# Designing an antibody Fv against DNA polymerase III subunit chi

This site asks a binder to handle charged and nonpolar surface side by side. A helical stretch rich in arginine surrounds a phenylalanine, and the neighboring strands mix hydrophobic side chains with polar groups. Covering the nonpolar parts risks taking water from charges that then need new partners. The target is the chi subunit of DNA polymerase III from Pseudomonadota. All structures and binding effects described here are inferred by computation, not observed in experiments.

Target sequence: MTQVDFYILDDKARINRYSLACRLTEKIYHQGRRVFIHTVSADEARHMERLLWTFRQGSFIPHGLLGSADATTTPVIIGSSGDAGEEQDVLINLAPEVPNFFSRFSRVAELIDREPEVKRSGRERFRFYRNRGYPMNTHNIDL

Starting Fv: VH: EVQLLESGGGLVQPGGSLRLSCAASGLTRSDDDMTWVRQAPGKGLEWVSGILEAFRDKYYADSVKGRFTISRDNSKNTLYLQMNSLRAEDTAVYYCAKIEVSKTSIDYWGQGTLVTVSS VL: DIQMTQSPSSLSASVGDRVTITCRSSQGIDNKLAWYQQKPEKAPQSLIYANKKLQSGVPSRFSGSGSGTDFTLTISNLQPEDFATYYCQQAYGDPYTFGGGTKVEIK

Predicted complex (target, then binder):
């Protein structure tokens, strides 16, 4: 059953949910796992693709966009549609709604920063998982 | 095992204030919700206030909104209820309670602390 | 807030009877309904969670049923220790709210 982890940035944190996504992706990648990053738009997907190259000096994480990347050699896939290809390991959700394919994944990471609309939609996603009985953990982050 | 111990109840005049404490021990998770539930003599259970721990949102019943303030000191595993502008209808046993997120139900109750508001 | 309407407020029954207690929510709450038993001068105890799941140690004569907004607690073959007050509670929306209670008394 899908494990749901909420990562909620403290109001005083100096990073946003996109930077957090990069850090979490790096950690998961070094554990030998696959990551699918779900974004609300193609523009956000391209932003994440670029940010993964530049967020940390000396970091190199093989990644690419869904449909462009060869999944057999690319452990981090970024998408913005209602489709996750064949990915089913770790989902990082940056979209305001829970994607309809979330339950195929072993783990879902929900990322929330201090932006009021992100918090509002994040509360709705939290209620969604809780009301359906998914196992949940919460991580309050003060980076 | 989880244990919840309330304190701070007592006799107070209308318009007065009290601060209730709930000391929690044996918690295995830091993200379970904490809440206050009260029961007036001979009456039913009434939800008073709670903290949605994931977002640290604080919620209040309409009957206490603006008068009561819930807070939590995570370093001491202690839940507080600051009760101001007390009224006779606030007279009740106040229970501290823990809600298990995965079951969405209260799994542990304290023994309660009595608050009496009278002249 | 989601309002929980519980009925009856009290009932009288004999040992061996089958009793039912109803609970209605002001909106749909999926299966996020709990039932509690409270004996005099004691804190409540969890009886049923997720509408139909018995807490550990709860006898099988207790059962939950219903869906949507209408829920029922049934006690089959009422025993002397079952004379108590019963409360429903929704855990779908914030804040969590209780029904008004049903006192089950010996006839």
């Amino acid at each position: 059953m899908t494990q749901v982890d909420f990562y909620i940035l403290d109001d005083k944190a100096r990073i946003n949910r996109y930077s957090l996504a990069c850090r979490l992706t790096e950690k998961i990648y070094h554990q030998g796992r696959r990551v699918f990053i779900h974004t609300v738009s193609a523009d956000e997907a391209r932003h994440m693709e670029r940010l993964l190259w530049t967020f940390r000096q000396g970091s190199f994480i093989p990644h690419g966009l869904l449909g462009s990347a060869d999944a057999t050699t690319t452990p981090v896939i970024i998408g913005s549609s209602g489709d996750a290809g064949e990915e089913q390991d770790v989902l990082i959700n940056l979209a305001p709604e829970v994607p309809n394919f979330f339950s195929r994944f072993s783990r879902v990471a929900e990322l929330i920063d201090r932006e009021p609309e992100v918090k509002r939609s994040g509360r709705e996603r939290f209620r969604f998982y809780r009301n359906r009985g998914y196992p949940m953990n919460t991580h309050n982050i003060d980076l | 095992e989880v244990q919840l111990l309330e304190s701070g109840g007592g006799l107070v005049q209308p318009g007065g204030s009290l601060r209730l404490s709930c000391a929690a021990s044996g918690l295995t998770r830091s993200d379970d919700d904490m809440t206050w539930v009260r029961q007036a003599p001979g009456k039913g259970l009434e939800w008073v206030s709670g903290i949605l721990e994931a977002f640290r949102d604080k919620y209040y019943a309409d009957s206490v909104k603006g008068r009561f303030t819930i807070s939590r000191d995570n370093s001491k595993n202690t839940l507080y209820l600051q009760m101001n502008s007390l009224r006779a209808e606030d007279t009740a046993v106040y229970y501290c309670a823990k809600i298990e997120v995965s079951k969405t139900s209260i799994d542990y109750w304290g023994q309660g602390t009595l608050v009496t508001v009278s002249s | 807030d989601i309002q929980m309407t519980q009925s009856p407020s009290s009932l009288s029954a004999s040992v061996g009877d089958r009793v039912t207690i109803t609970c209605r929510s002001s909106q749909g709450i999926d299966n996020k309904l709990a039932w509690y038993q409270q004996k005099p001068e004691k804190a409540p105890q969890s009886l049923i969670y997720a509408n139909k799941k018995l807490q550990s140690g709860v006898p099988s004569r207790f059962s939950g049923s219903g869906s949507g907004t209408d829920f029922t607690l049934t006690i089959s073959n009422l025993q002397p220790e079952d004379f108590a007050t019963y409360y429903c509670q929704q855990a779908y929306g914030d804040p969590y709210t209780f029904g008004g209670g049903t006192k089950v008394e010996i006839k």

Binder residues carry H: or L: for the heavy or light chain, and target residues have no prefix. Numbering runs sequentially along each chain rather than following an antibody scheme. Each trial is compared with the parent sequence, the best design up to that point.

## Trial 1: L:D30Y

The edit replaces an aspartate in CDR-L1 with tyrosine. The model cannot place the starting Fv reliably, so the aspartate has no known partners.

The result is a predicted gain, and L:D30Y is carried forward. The tyrosine makes no consistent contact with the target at this stage, so contacts do not explain the improvement.

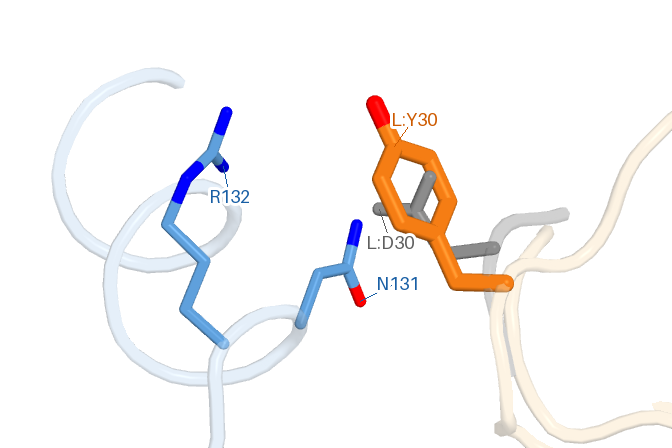
L:D30Y is shown with target residues N131 and R132, with the old side chain in gray, the new one in orange and the target's residues in blue. Throughout, dashed lines are the polar contacts of just the one model drawn; only those that persist from model to model count as bonds in the text.

## Trial 2: H:R29F

In CDR-H1, H:R29 hydrogen-bonds to N137 and the backbone of M136. Phenylalanine takes its place.

By the model, this variant is far less likely to bind, and it has no dependable pose. The parent sequence stays. A phenyl ring cannot supply arginine's hydrogen bonds to the strand, which may be part of the cost.

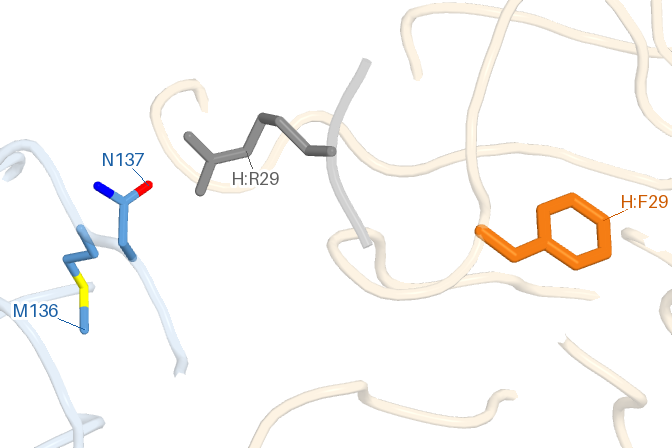
H:R29F is shown with M136 and N137, the variant laid onto the earlier design's pose.

## Trial 3: H:L52I and L:Y96N

H:L52 in CDR-H2 rests against F126, while L:Y96 in CDR-L3 only grazes R130. They become isoleucine and asparagine.

The pair is predicted to destabilize the complex and is dropped. The isoleucine just brushes F126 and R130, and the asparagine finds no regular partner, although L:K32 gains a hydrogen bond to the N131 backbone. Branching nearer the backbone may fit F126 less well, but removing the tyrosine could matter as much.

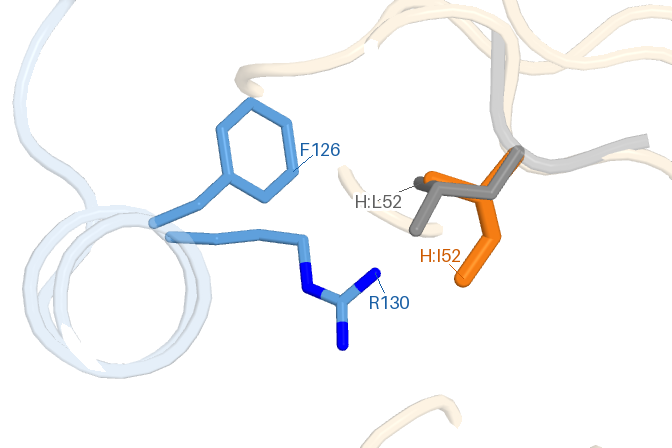
H:L52I is shown with F126 and R130.

## Trial 4: H:D31Y and L:Y92L

H:D31 in CDR-H1 lies against T138 and hydrogen-bonds to its backbone. L:Y92 in CDR-L3 leans on N131. The edits put tyrosine at the first position and leucine at the second.

A large predicted loss follows, and neither edit is kept. The binder's placement becomes uncertain. A bulky ring may not fit where aspartate meets the strand, and leucine lacks the flat face that tyrosine offers an amide, but the two effects cannot be separated.

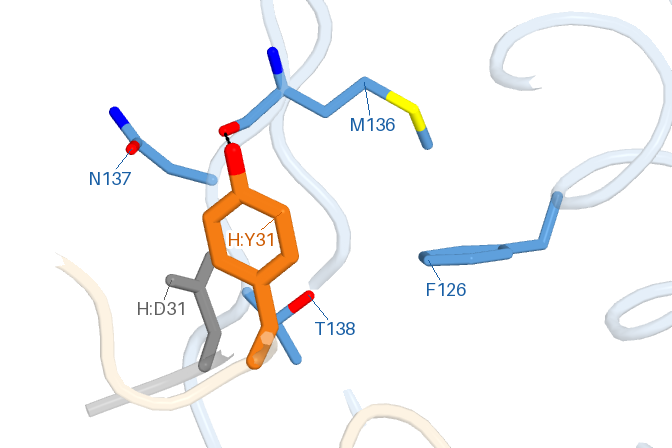
H:D31Y is shown with F126, M136, N137 and T138.

## Trial 5: H:D32Y

H:D32, also in CDR-H1, has no lasting contact with the target. It becomes tyrosine.

Predicted binding is essentially unchanged, so the parent sequence stays. The tyrosine does not engage the target either. Elsewhere, H:F55 settles against I112 and H:S102 loses a hydrogen bond to the M136 backbone. The position seems to tolerate a ring without benefiting from it.

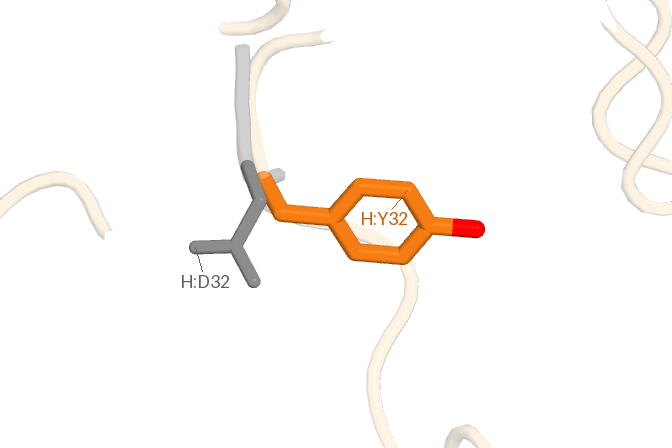
H:D32Y is shown, with no target residue close enough to draw.

## Trial 6: H:E53Q and L:A91G

H:E53 in CDR-H2 skims N140, and L:A91 in CDR-L3 skims N131. One edit neutralizes the glutamate, and the other removes alanine's methyl group.

Together they are predicted to stabilize the complex, and both enter the parent sequence. Neither new residue holds a contact, and H:S102 loses its bond to the M136 backbone. Shedding an unpaired charge or freeing the loop might help, but the contacts offer no explanation.

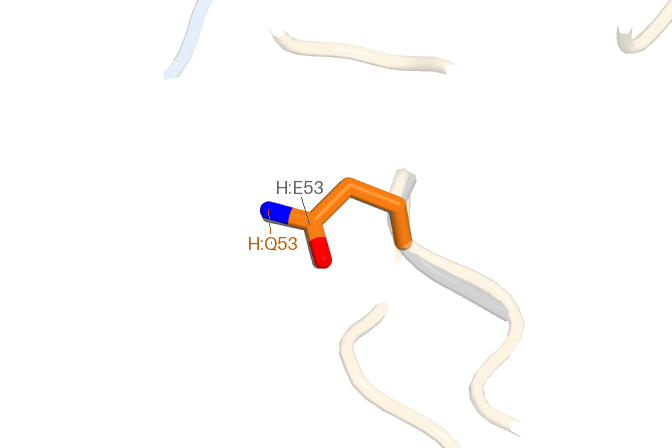
H:E53Q is shown, with no target residue near enough to appear.

## Trial 7: H:R29I and H:D31N

H:R29 still bonds to N137 and the M136 backbone, and H:D31 still sits against T138 and bonds to its backbone. Isoleucine and asparagine replace them.

The model gives a predicted loss, and the edits are set aside. Both positions disengage. H:A54 also leaves T138, H:V101 leaves F126, and L:K32 loses its bond to the R130 backbone. New contacts, from H:Q53 to T138 and a backbone hydrogen bond between L:Y92 and R130, do not compensate. The polar attachment of CDR-H1 probably helps position the other loops.

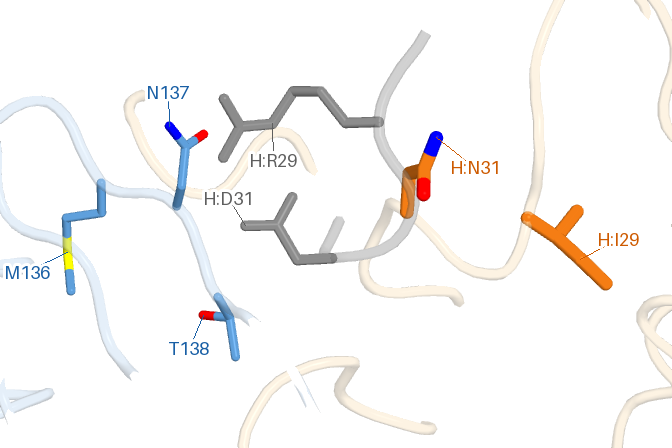
H:D31N and H:R29I are shown with M136, N137 and T138.

## Trial 8: H:R56N and L:D94G

H:R56 in CDR-H2 has only glancing contact with D10 and N140, as L:D94 in CDR-L3 does with R130. They become asparagine and glycine.

This design is much less likely to bind, by the model, and is not kept. No reliable pose emerges. Each edit removes a charge near an opposite charge on the target, so these light contacts may understate an electrostatic contribution from either residue.

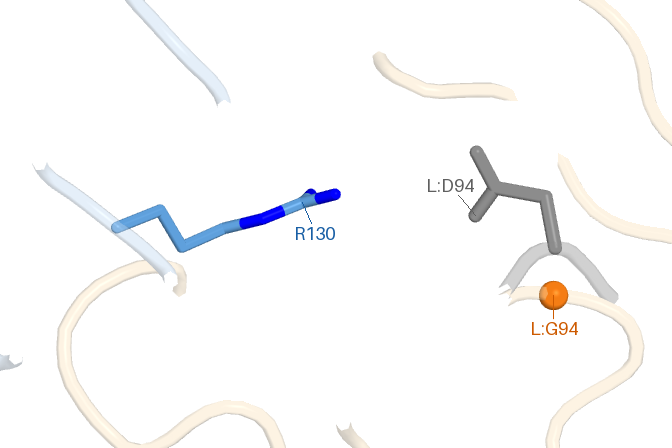
L:D94G is shown with R130.

## Trial 9: H:L52F and L:N31K

In the current parent sequence, neither H:L52 nor L:N31, in CDR-L1, keeps a contact with the target. The edits introduce phenylalanine and lysine.

The variant is more likely to bind, by the model, and becomes the parent sequence. Neither new residue makes a persistent contact. An aromatic ring near F126 is chemically reasonable, but the contacts do not account for the gain, and neither edit can be credited alone.

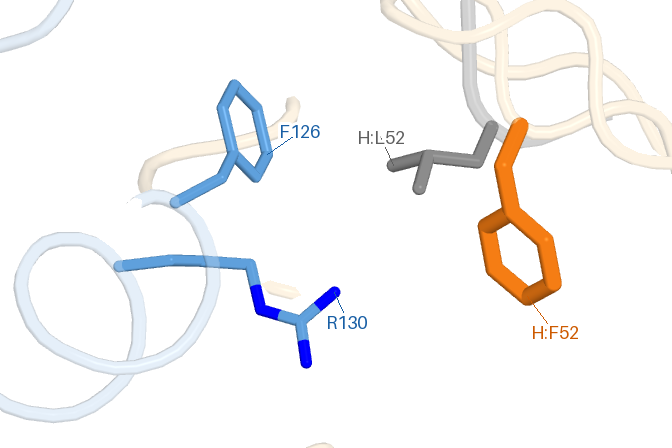
H:L52F is shown with F126 and R130.

## Trial 10: H:A54D, L:G91A, L:D94I and L:Y96D

H:A54 in CDR-H2 nestles against F126 and T138. In CDR-L3, L:G91 grazes R130 and N131, L:D94 now forms salt bridges with R127 and R130, and L:Y96 hydrogen-bonds to R130. The edits put aspartate at H:54 and L:96, restore alanine at L:91 and put isoleucine at L:94.

The set is predicted to destabilize the complex severely, and all of it is discarded. The model no longer settles on a pose. Likely causes include burying a carboxylate against F126 and depriving the arginines of their existing partners, though no single edit is isolated.

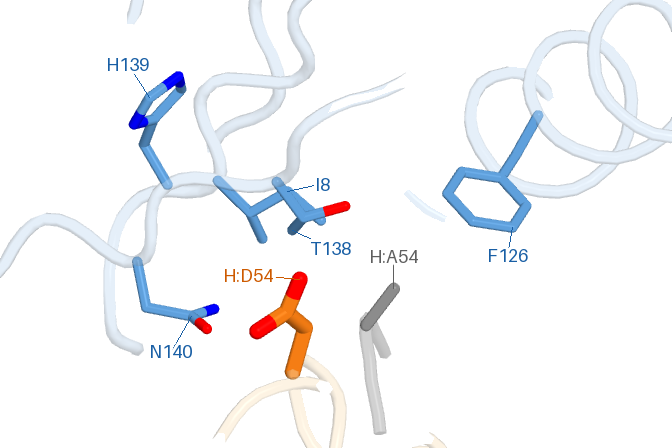
H:A54D is shown with I8, F126, T138, H139 and N140, the variant laid onto the earlier design's pose.

## Trial 11: H:E100S, H:S102G, H:I106P and L:K32A

The CDR-H3 residues H:E100, H:S102 and H:I106 have no regular target partners, and become serine, glycine and proline. L:K32 in CDR-L1, which lies against N131 and bonds to the R130 backbone, becomes alanine.

The combination brings a predicted gain, and all four edits are carried forward. H:S100 and H:P106 make no stable contact, H:G102 brushes R130 and M136, and L:A32 brushes N131. Elsewhere, H:F52 now meets F126, H:Y59 hydrogen-bonds to R127, and H:D31 trades its bond to the T138 backbone for one to the side chain. H:R29 releases M136 and N137. A reshaped CDR-H3, or the removal of a lysine beside a positive surface, may let the Fv seat differently.

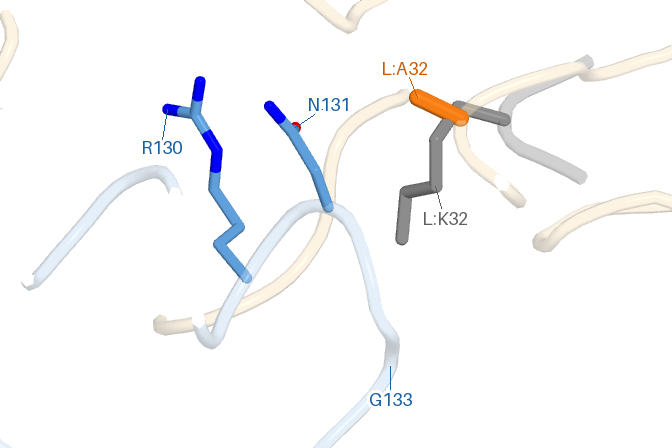
L:K32A is shown with R130, N131 and G133.

## Trial 12: L:I29L

L:I29 in CDR-L1 makes only faint contact with N131. Leucine, its isomer, replaces it.

The prediction hardly moves, and the parent sequence is retained. Leucine touches N131 just as lightly, while L:K31 comes to rest against R132. Either hydrophobic shape appears acceptable at this peripheral position.

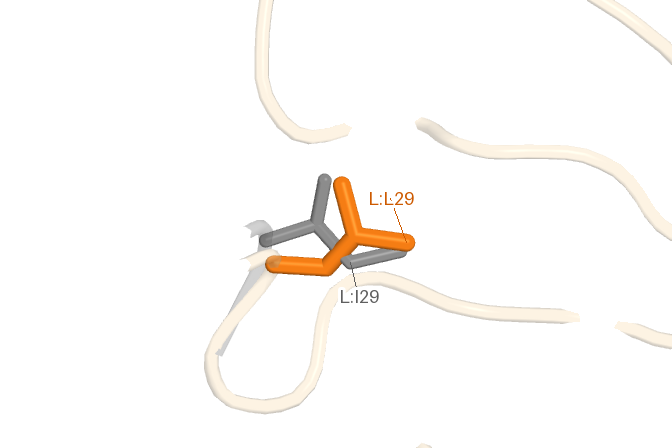
L:I29L is shown, with no target residue within drawing range.

## Trial 13: H:R29I

H:R29 has no consistent target contact in the current parent sequence. Here it becomes isoleucine with no accompanying edit.

The predicted loss is large, and the arginine stays. Isoleucine makes no contact either, yet H:D31 loses its bond to T138, H:F52 parts from F126, and H:D57 no longer lies against R123. Direct bonds from the arginine therefore cannot be the whole story. It may support the loop arrangement, which would also fit the earlier hydrophobic replacements at this position.

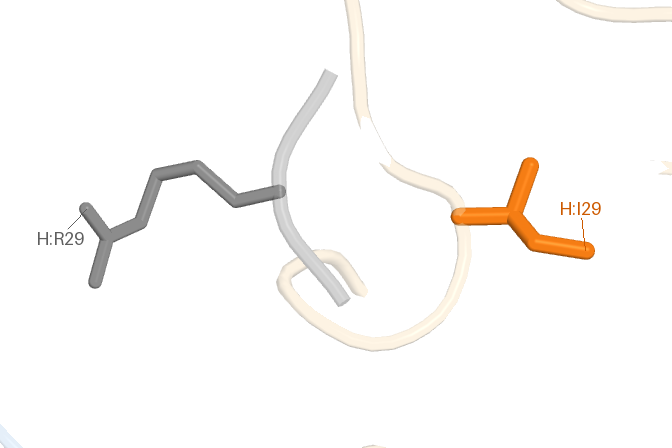
H:R29I is shown with the old binder laid onto the new pose, and no target residue is close enough to draw.

## Trial 14: H:R29I and L:G93D

The same arginine replacement is paired with an aspartate in place of L:G93 in CDR-L3. Neither old residue holds a contact with the target.

The pair is predicted to destabilize the complex strongly and is not adopted. H:I29 stays disengaged, and L:D93 only grazes R127 and R130. The contacts lost in trial 13 disappear again, while H:Q53 meets T138 and forms a backbone hydrogen bond with N140, and H:R56 leans on N140. H:R29I alone is enough for a loss this large, so the aspartate offers no rescue but cannot be judged harmful.

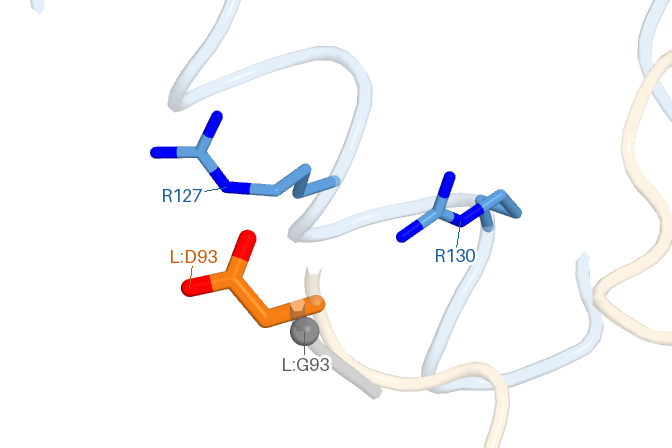
L:G93D is shown with R127 and R130.

## The resulting design

The best design comes from trial 11. It carries H:L52F, H:E53Q, H:E100S, H:S102G, H:I106P, L:D30Y, L:N31K, L:K32A and L:A91G. By the model, it is far more likely to bind than the starting Fv, and its interface is predicted with confidence.

Final Fv: VH: EVQLLESGGGLVQPGGSLRLSCAASGLTRSDDDMTWVRQAPGKGLEWVSGIFQAFRDKYYADSVKGRFTISRDNSKNTLYLQMNSLRAEDTAVYYCAKISVGKTSPDYWGQGTLVTVSS VL: DIQMTQSPSSLSASVGDRVTITCRSSQGIYKALAWYQQKPEKAPQSLIYANKKLQSGVPSRFSGSGSGTDFTLTISNLQPEDFATYYCQQGYGDPYTFGGGTKVEIK

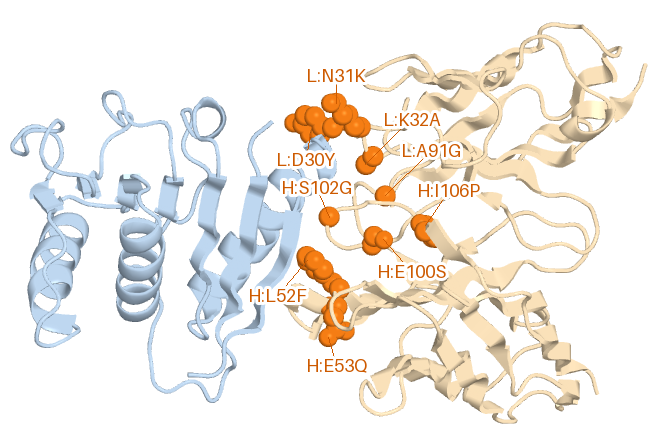
The whole final complex is shown with the target in pale blue, the binder in pale orange and the side chains that differ from the start as orange spheres.

## What this target wants

The predictions favor a nonpolar center built from CDR-H2. H:F52 and the small H:A54 cover F126, while H:F55 spans I8, G122, R123 and F126. Around it they favor matched charges and hydrogen-bonding side chains: H:R56 pairs with D10, H:D57 pairs with R123, H:Y59 bonds to R127, and H:D31 bonds to T138.

CDR-H3 adds compact side chains, with H:V101 against N137 and H:T104 against R130. The light chain holds the end of the helix, where tyrosines suit the flat polar groups. L:Y30 lies against R132 and hydrogen-bonds to it, L:Y92 rests on N131, and both L:Y92 and L:K31 make backbone hydrogen bonds with N131. Many of these roles rest on the modelled structure rather than on isolated edits.

The clearest thing to avoid is a hydrophobic replacement for H:R29, even when the arginine appears idle. With less certainty, because the edits come in groups, the predictions also disfavor a charge at H:54, replacing the tyrosines at L:92 and L:96, and removing the charges at H:31, H:56 or L:94. They favor keeping those residues while exploring nearby loop positions, since the predicted gains here come largely from edits with little direct contact when first made.